# Antibody Fv design against an Enterobacterales acyl carrier protein

The target is an acyl carrier protein from Enterobacterales, possibly a single domain of it. The site comprises a helix and the loop that follows.

Target sequence: MDVFLMADRDFEKEVIDYLMERYPIRSHWFKPGYKQITKDWTLNDDFRLVPEDAEDMLLDVFTHFNIDYSDMDTRNYIEYEYPFWQKKPEIEIKPLTVAMIIESAKAGRWLYD

Starting Fv: VH: QVQLQQSDAELVKPGASVKISCKASGYTFRRYEMHWVKQKPEQGLEWIGYIAFYDGETKYNEKFKGKATLTADKSSSTAYMQLNSLTSEDSAVYFCKMPPLRYWGQGTTLTVSS VL: DIVMTQSQKFMSTSLGNRVSVTCKASQNVENYLAWFQQKPGQSPKTLIYSADYQLSGVPDRFTGSGSGTDFTLTINNVQSEDLAEYFCQQDYSDTPTFGGGTKLEIK

Here is the predicted structure of the unmutated complex.
């Protein structure tokens, strides 16, 4: 008889697996292998997505893990391009780590800022 | 959930060609590749090659150059593998996979009957 | 091509035992080594990436170890559902290659 154990969710594995499956980064441009995503990976240095794609990734991940991000200001993490006629905000870009996503998934809301 | 759905089993005569499909669903395509793998019961698993959806780039295992041709339709998220000049050695189960995806396609059995 | 050798083609064990499936690469593949499980009549599924990264949903009793050329998949507390064939694969090189497989059976 199989017993379904009430296991605590392993948010670290779930978030990392989700990112590995949907946002993989190749080990080298000419090889078929992929890098292992870790908690220390950042949005800007490791995933290195253009702003629109970075927004799409965060929306996808936050929606999938039911993370309330209503208080999140993406300008703190994504370096947007602004039209020449518009003044650029004076915002220091912060790192957004996989660990921050994991902790926010555990909490059900974005914990930073 | 991400799923890879392959086309149905094929029974073909030697010398013919066949085109096997693999449709990805529930997946966002950026710089992803569809890989193809051949499995024979006594010869194990062999990597055939991949095709990148983003730009159509292909790479092939040298053993399969001239045998397999990989194409893809980005708009339908479907990859295709054409196998040419079929012989009994081509009888196998063919899988698609999209590393590092946990699951593979369900497999397409090709039987080349003389 | 990098040759992946699984020296044991068949392994037999009893429920609850620990078994170790080995895989040896002919060249250094660093940690670019995956383990797959294939049950009879089914397609393969990935258990382990990057030599030792266990995927979500894979039972904790499956662990991977090793780097470079010598790799091990360890199955602790073997269950009836673990009866399958296990393959290693490297994707370090331009041409990924698979081990020959190890079939796990219960005595």
């Amino acid at each position: 008889m199989d017993v379904f154990l009430m296991a605590d969710r392993d948010f670290e594995k779930e978030v990392i697996d989700y990112l590995m499956e949907r946002y993989p980064i190749r080990s080298h441009w000419f090889k078929p292998g992929y890098k292992q995503i870790t908690k220390d990976w950042t949005l800007n240095d490791d995933f290195r997505l253009v702003p629109e794609d970075a927004e799409d990734m965060l929306l996808d991940v936050f929606t999938h893990f039911n993370i309330d991000y209503s208080d999140m200001d993406t300008r703190n993490y994504i370096e947007y391009e602004y039209p020449f006629w518009q003044k650029k905000p004076e915002i220091e870009i912060k790192p957004l780590t996989v660990a921050m996503i994991i902790e926010s998934a555990k909490a059900g809301r974005w914990l930073y800022d | 959930q991400v799923q890879l759905q392959q086309s149905d089993a094929e029974l073909v005569k030697p010398g013919a060609s066949v085109k096997i499909s693999c449709k990805a669903s529930g997946y966002t395509f950026r710089r992803y590749e569809m890989h193809w793998v051949k499995q024979k019961p006594e010869q194990g698993l062999e990597w055939i090659g991949y095709i990148a959806f983003y730009d159509g780039e292909t790479k092939y295992n040298e053993k399969f150059k001239g045998k397999a041709t990989l194409t893809a339709d980005k708009s339908s998220s479907t990859a295709y593998m054409q196998l040419n000049s079929l012989t009994s050695e081509d009888s196998a189960v063919y899988f698609c996979k999209m590393p590092p995806l946990r699951y593979w396609g369900q497999g397409t059995t090709l039987t080349v009957s003389s | 091509d990098i040759v992946m050798t699984q020296s044991q083609k068949f392994m037999s064990t009893s429920l609850g035992n620990r078994v170790s499936v080995t895989c040896k690469a002919s060249q250094n593949v660093e940690n670019y080594l995956a383990w797959f499980q294939q049950k009879p009549g089914q397609s393969p599924k990935t258990l382990i990436y990057s030599a030792d990264y266990q995927l979500s949903g894979v039972p904790d009793r499956f662990t991977g170890s090793g780097s470079g050329t010598d790799f091990t998949l360890t199955i602790n507390n073997v269950q009836s559902e673990d009866l399958a064939e296990y393959f290693c694969q490297q994707d370090y090189s331009d041409t990924p290659t698979f081990g020959g497989g190890t079939k796990l059976e219960i005595k």

The helix presents Lys13, Ile16, Asp17, Met20, Glu21 and Arg22, and the loop runs from Tyr23 to Gln36. Numbering is sequential along each chain. Binder residues carry a VH or VL label, and unlabelled residues are the target's. Each step mutates the template, the best design so far, and is compared with it. Structures and binding effects alike are computed predictions, not measurements.

## The target loop and CDR3 contacts

Step 1 puts aspartate in place of VH Tyr54, tryptophan in place of VL Asp94 and leucine in place of VL Pro96. The variant is predicted to bind better and becomes the template. VL Asp94 only grazed the loop, whereas tryptophan hydrogen-bonds to the Phe30 backbone and lies against Lys31 and Pro32, plausibly supplying missing surface. VL Leu96 keeps the Pro32 contact, and VH position 54 stays clear of the target. The individual contributions are not separated.

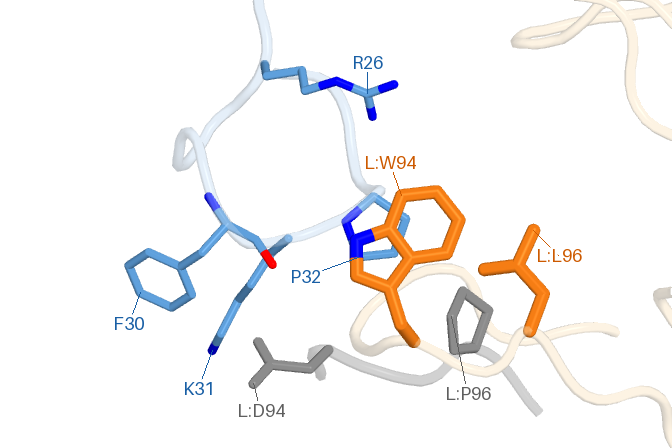
Tryptophan in place of VL Asp94 and leucine in place of VL Pro96 near Phe30, Lys31 and Pro32, with old side chains gray, new ones orange and target residues blue. In every panel, a dashed line is a polar contact in that particular model; the text goes by what most predictions agree on, which may be fewer bonds.

Step 2 tries tryptophan in place of VH Glu33, histidine in place of VL Tyr32 and arginine in place of VL Leu55. The modelled interaction gets weaker. VH position 33 trades its salt bridge with Arg26 for packing against Arg26 and Pro32, and VL Ser56 loses a hydrogen bond to Asp17; either may contribute. The histidine keeps a bond to Ser27, while the arginine hardly reaches Asp17.

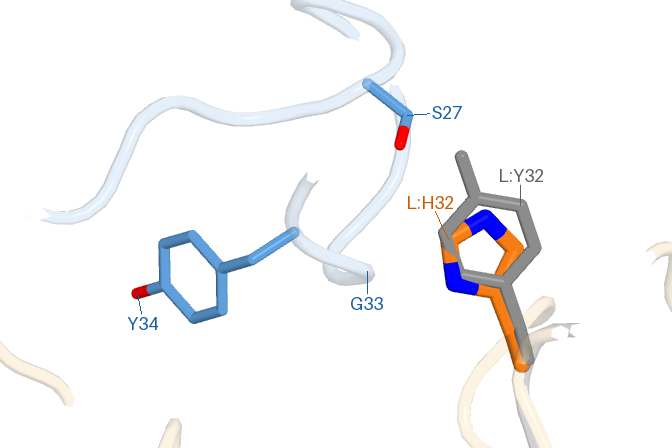
Histidine in place of VL Tyr32, beside Ser27, Gly33 and Tyr34.

Step 3 has glycine in place of VH Arg102 and VL Tyr92, and asparagine in place of VH Tyr103 and VL Ser93. Predicted affinity decreases sharply. The replaced tyrosines had hydrogen-bonded to Glu21 and Lys31, and those bonds vanish, as do the grips of VL Asp91 and VL Trp94 on the loop backbone. Glycine may loosen both CDR3 loops.

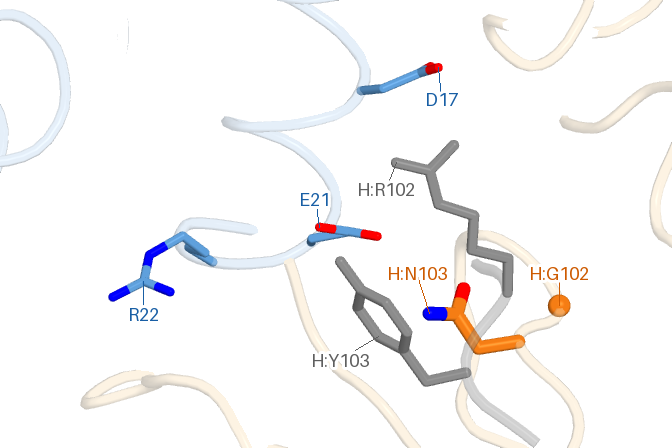
Asparagine in place of VH Tyr103 and glycine in place of VH Arg102, near Asp17, Glu21 and Arg22.

## The helix face and its surroundings

Step 4 introduces tryptophan in place of VH Tyr27, asparagine in place of VH Tyr103 and threonine in place of VL Ser56. Predicted affinity is about unchanged, so the template stays. Tryptophan rests against Arg22, and threonine keeps the Asp17 bonds while reaching the Lys13 and Glu14 backbone. The Glu21 bond is lost again, suggesting that this loss alone does not explain step 3.

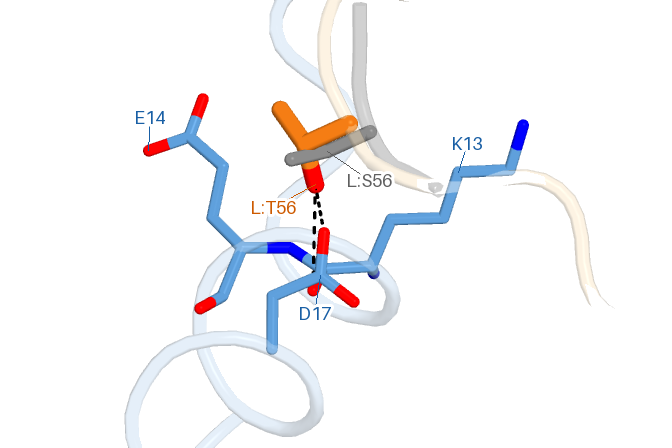
Threonine in place of VL Ser56, with Lys13, Glu14 and Asp17.

In step 5, valine goes in place of VL Tyr53, phenylalanine in place of VL Asp91 and isoleucine in place of VL Trp94. This variant is predicted to bind far worse, and its placement is too uncertain to read contacts from. The template's aromatic rings covered Ile16 and Gln36 on one side and Lys31 and Pro32 on the other, surfaces that shorter branched side chains may fail to reach.

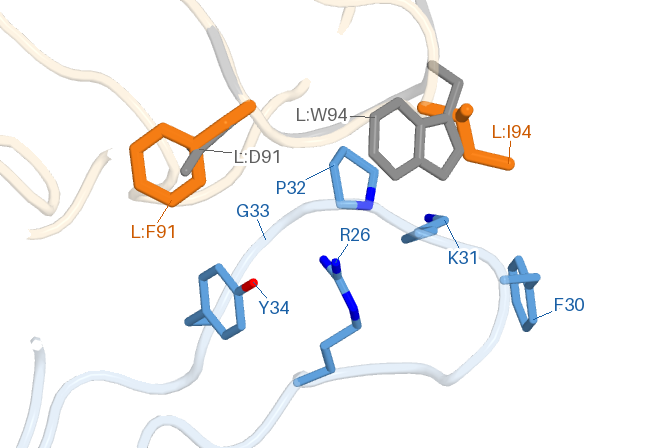
Isoleucine in place of VL Trp94 and phenylalanine in place of VL Asp91, overlaid on the template's pose near Phe30 to Tyr34.

Step 6 uses lysine in place of VH Glu33, asparagine in place of VL Tyr49 and histidine in place of VL Ser56. The modelled interaction gets much weaker, with no reliable binding geometry. Lysine would bring a positive charge to where glutamate paired with Arg26. Both VL mutations also replace hydrogen-bond partners of Asp17, so the cause remains open.

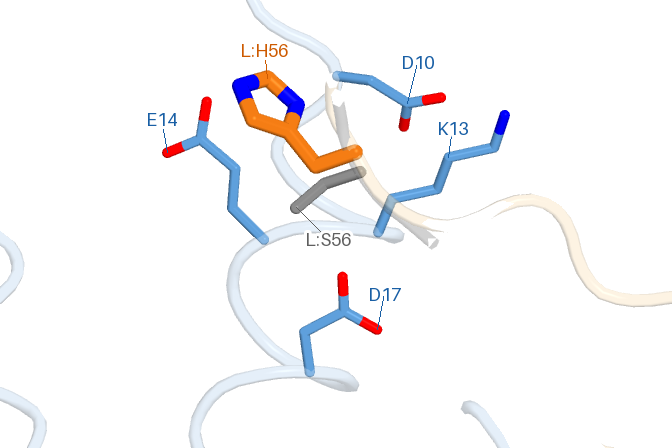
Histidine in place of VL Ser56, overlaid on the template's pose near Lys13, Glu14 and Asp17.

Step 7 places phenylalanine in place of both VH Tyr103 and VL Tyr49, with glycine in place of VL Leu96. Predicted affinity decreases. The rings still meet Glu21 and Met20, but without hydroxyls they cannot bond to Glu21 and Asp17. Glycine also gives up the Pro32 contact, so polar and nonpolar losses may both count.

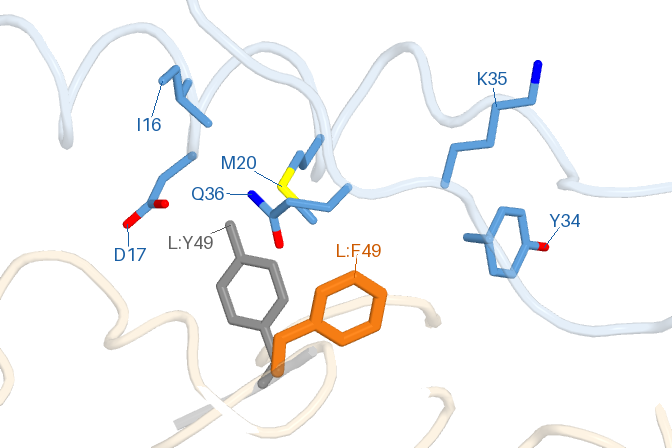
Phenylalanine in place of VL Tyr49, among Asp17, Met20 and Gln36.

## The CDR1 edges and neighbouring contacts

Step 8 combines aspartate in place of VH Tyr27, histidine in place of VH Glu33, phenylalanine in place of VL Tyr32 and proline in place of VL Ser50. The modelled interaction holds about level. The Arg26 salt bridge disappears, but the aspartate forms one with Arg22, albeit close to the target's like-charged Asp60. Phenylalanine and proline touch Ser27 and Gln36 without the former hydrogen bonds. Gains may offset losses, and the Arg26 bridge appears not to be indispensable.

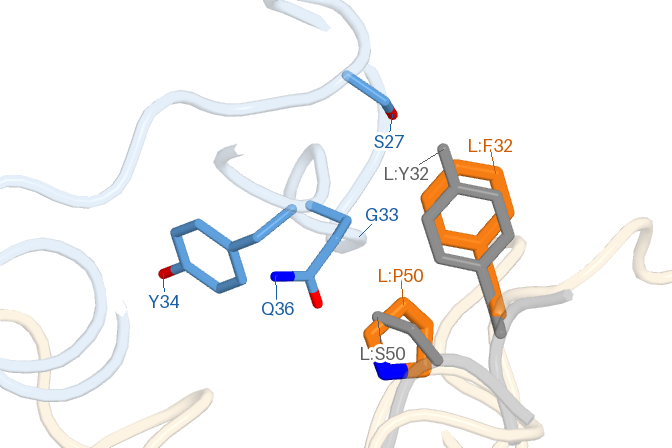
Phenylalanine in place of VL Tyr32 and proline in place of VL Ser50, near Ser27, Gly33 and Gln36.

Step 9 has tyrosine in place of VH Phe29, lysine in place of VH Arg30 and asparagine in place of VL Asp52. It is predicted to bind about as well as the template. Tyrosine newly reaches Arg22 and Tyr23, while the other positions make no lasting contact before or after. Extra contact at this edge seems to add little.

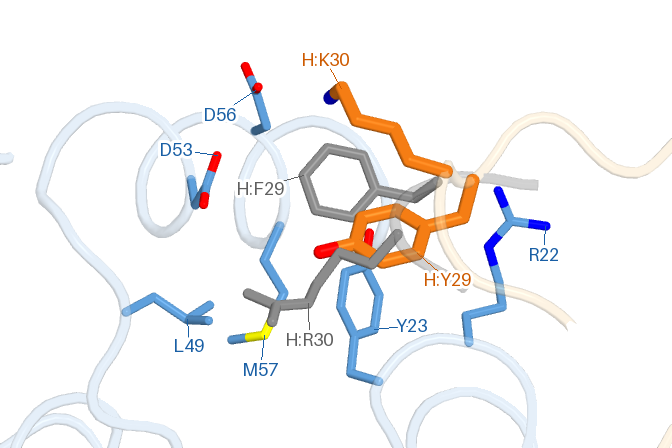
Tyrosine in place of VH Phe29 and lysine in place of VH Arg30, near Arg22, Tyr23 and Asp53.

Step 10 brings asparagine in place of VL Tyr32, glycine in place of VL Ser56 and glutamate in place of VL Asp91. The variant is predicted to bind worse. Asparagine loses the Ser27 bond and only brushes Gly33, while glycine keeps just its backbone bond to Asp17. Glutamate preserves the backbone pairing with Gly33, which points toward the smaller side chains as the likelier cause.

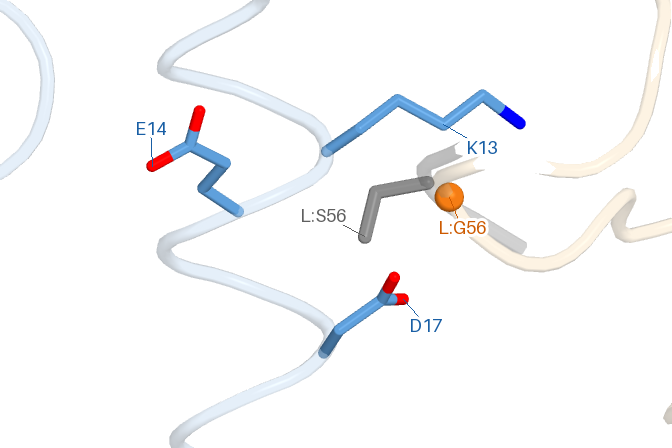
Glycine in place of VL Ser56, beside Lys13, Glu14 and Asp17.

## The CDR3 loops and the rim of the site

Step 11 tests glycine in place of VH Leu101, tyrosine in place of VH Arg102 and arginine in place of VL Gln54. Predicted affinity decreases steeply. Leucine lay across Asp17, Met20 and Glu21, and glycine probably leaves that central patch uncovered despite tyrosine's new contact with Glu21. The arginine bonds to Lys13 through its backbone, and the salt bridge from VL Asp60 to Lys13 is lost.

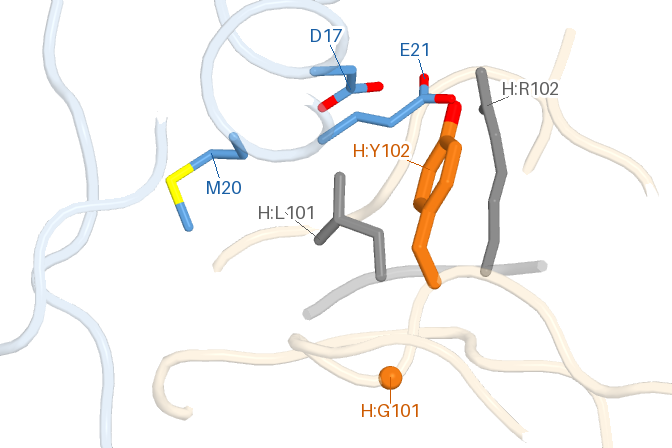
Glycine in place of VH Leu101 and tyrosine in place of VH Arg102, facing Asp17, Met20 and Glu21.

Step 12 puts tyrosine in place of VH Phe29, VH Arg102 and VL Asp91. The modelled interaction is essentially unchanged. The VH tyrosines make little or no contact. VL Tyr91 leans on Gly33 and retains the backbone-to-backbone bond, which needs no particular side chain and may explain the tolerance.

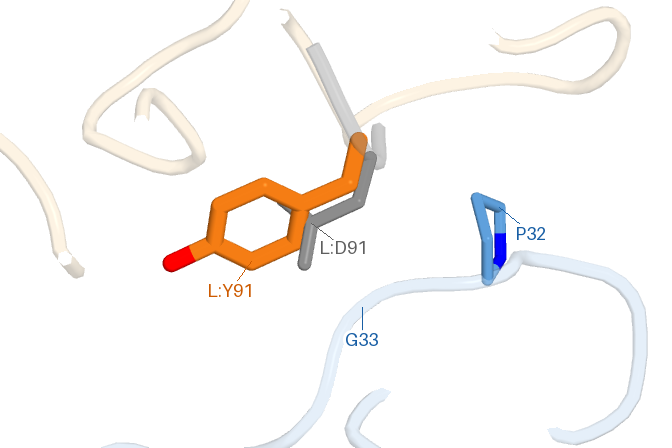
Tyrosine in place of VL Asp91, next to Pro32 and Gly33.

Step 13 pairs glutamine in place of VH Arg30 with phenylalanine in place of VL Tyr32 and aspartate in place of VL Tyr92. Predicted affinity stays about the same. Glutamine remains out of contact, and phenylalanine covers Ser27, Gly33 and Tyr34, suggesting again that the hydroxyl is optional. Aspartate turns the Lys31 hydrogen bond into a salt bridge without evident net benefit.

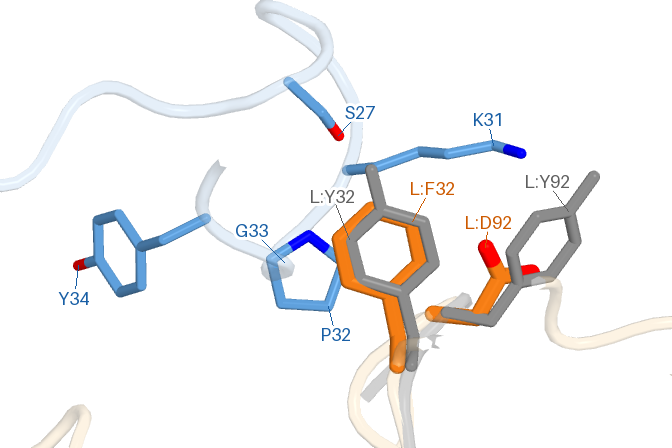
Phenylalanine in place of VL Tyr32 and aspartate in place of VL Tyr92, near Ser27, Lys31, Gly33 and Tyr34.

Step 14 combines tyrosine in place of VH Phe29 and VH Arg102, lysine in place of VH Arg30 and arginine in place of VL Gln54. The modelled interaction gets stronger, and all four mutations enter the template. VH Tyr29 meets Tyr23, VH Thr28 bonds to Arg22 and VH Val2 reaches Glu21. Yet VH Lys30 and VH Tyr102 hardly engage, and VL Arg54 keeps its backbone bond to Lys13 at the price of neighbouring like charges, so the contacts only partly explain the gain. Because the tyrosine at VH 102 and the arginine at VL 54 are accepted here, losing VH Leu101 is the likely problem in step 11.

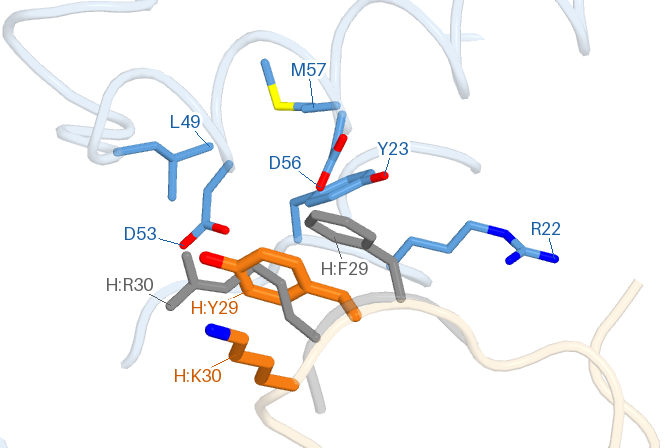
Tyrosine in place of VH Phe29 and lysine in place of VH Arg30, shown with Arg22, Tyr23 and Asp53.

## VL CDR2 and the central patch

Step 15 introduces aspartate in place of VH Tyr29, tryptophan in place of VL Tyr53 and isoleucine in place of VL Leu55. Predicted affinity increases, and this becomes the template. Where VL Tyr53 touched only Gln36, tryptophan spans Lys13, Ile16 and Gln36 and hydrogen-bonds to Asp17. A broad ring with an NH donor suits this mixed surface and is the likeliest contributor, though it is not tested alone. The aspartate gives up the Tyr23 contact, and isoleucine remains marginal.

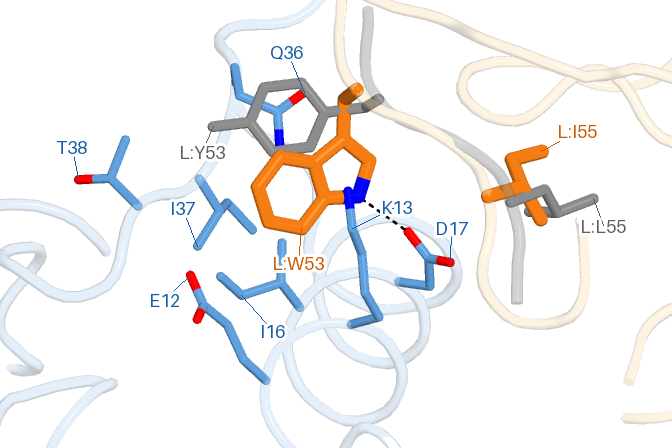
Tryptophan in place of VL Tyr53 and isoleucine in place of VL Leu55, near Lys13, Ile16, Asp17 and Gln36.

Step 16 has glycine in place of VH Leu101, tryptophan in place of VL Tyr32, tyrosine in place of VL Ser56 and serine in place of VL Asp91. It is predicted to bind much worse. The new tryptophan reaches Tyr34 and Lys35, the tyrosine bonds to Glu14, and serine keeps the Gly33 backbone bond. As in step 11, however, the leucine's contacts disappear, and additions around the edge apparently cannot replace them.

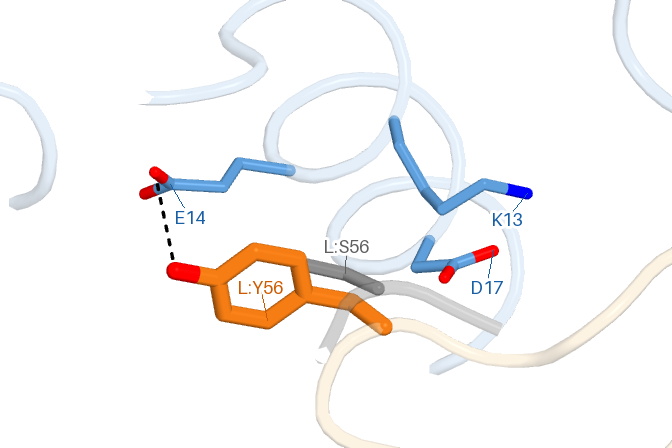
Tyrosine in place of VL Ser56, against Lys13, Glu14 and Asp17.

Step 17 uses phenylalanine in place of VH Tyr27, leucine in place of VH Pro100 and histidine in place of VL Tyr32. The modelled interaction gets weaker. Phenylalanine loses the bond to the Glu21 backbone, leucine keeps Met20 and Tyr34 but misses Pro24, and histidine slips off Ser27. Any of these losses could contribute.

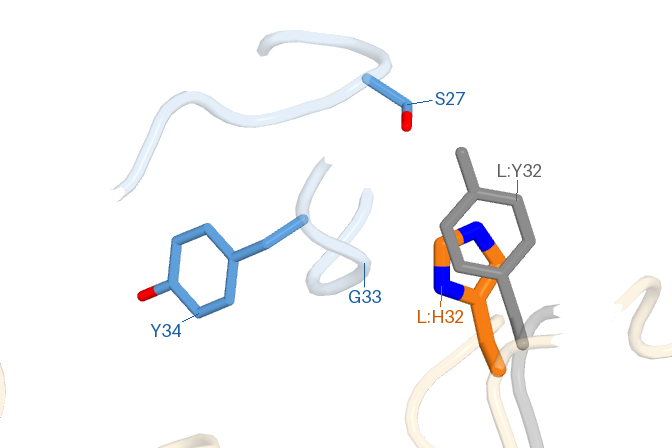
Histidine in place of VL Tyr32, shown with Ser27, Gly33 and Tyr34.

## The complete interface

The best design is the template from step 15, which carries forward steps 1 and 14. It is predicted to bind far better than the starting Fv, with a confidently modelled interface.

Final Fv: VH: QVQLQQSDAELVKPGASVKISCKASGYTDKRYEMHWVKQKPEQGLEWIGYIAFDDGETKYNEKFKGKATLTADKSSSTAYMQLNSLTSEDSAVYFCKMPPLYYWGQGTTLTVSS VL: DIVMTQSQKFMSTSLGNRVSVTCKASQNVENYLAWFQQKPGQSPKTLIYSADWRISGVPDRFTGSGSGTDFTLTINNVQSEDLAEYFCQQDYSWTLTFGGGTKLEIK

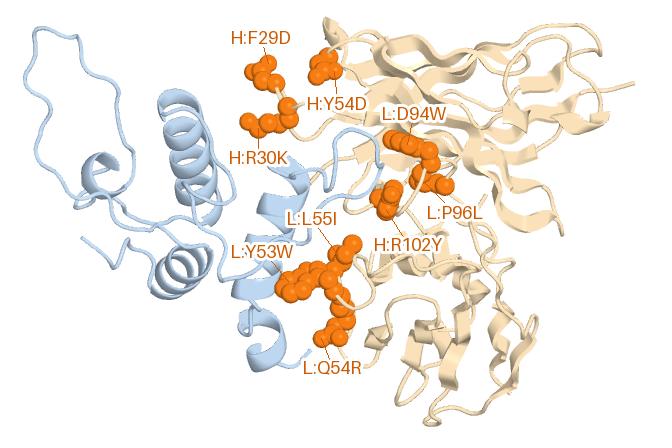
The final complex, with the target pale blue, the binder pale orange and side chains that differ from the start as orange spheres.

Since mutations come in groups, preferences at single positions are inferences. The predictions favor a nonpolar centre, with VH Pro100 against Met20, Pro24 and Tyr34, and VH Leu101 across Asp17, Met20 and Glu21. Around it they favor aromatics that also donate hydrogen bonds: VL Tyr49 and VL Trp53 at Asp17, and VL Trp94 at the Phe30 backbone, with VL Leu96 alongside on Pro32.

VL position 32 appears to suit tyrosine or phenylalanine, and VL position 56 a small hydroxyl side chain. Glutamate at VH position 33 complements Arg26, although a design with histidine holds level. VH positions 29 and 30 and VL position 91 accept varied side chains.

The predictions argue against glycine in the contacting CDR3 positions, especially VH 101, against shrinking the VL aromatics that cover the helix and loop, and tentatively against a positive charge facing Arg26.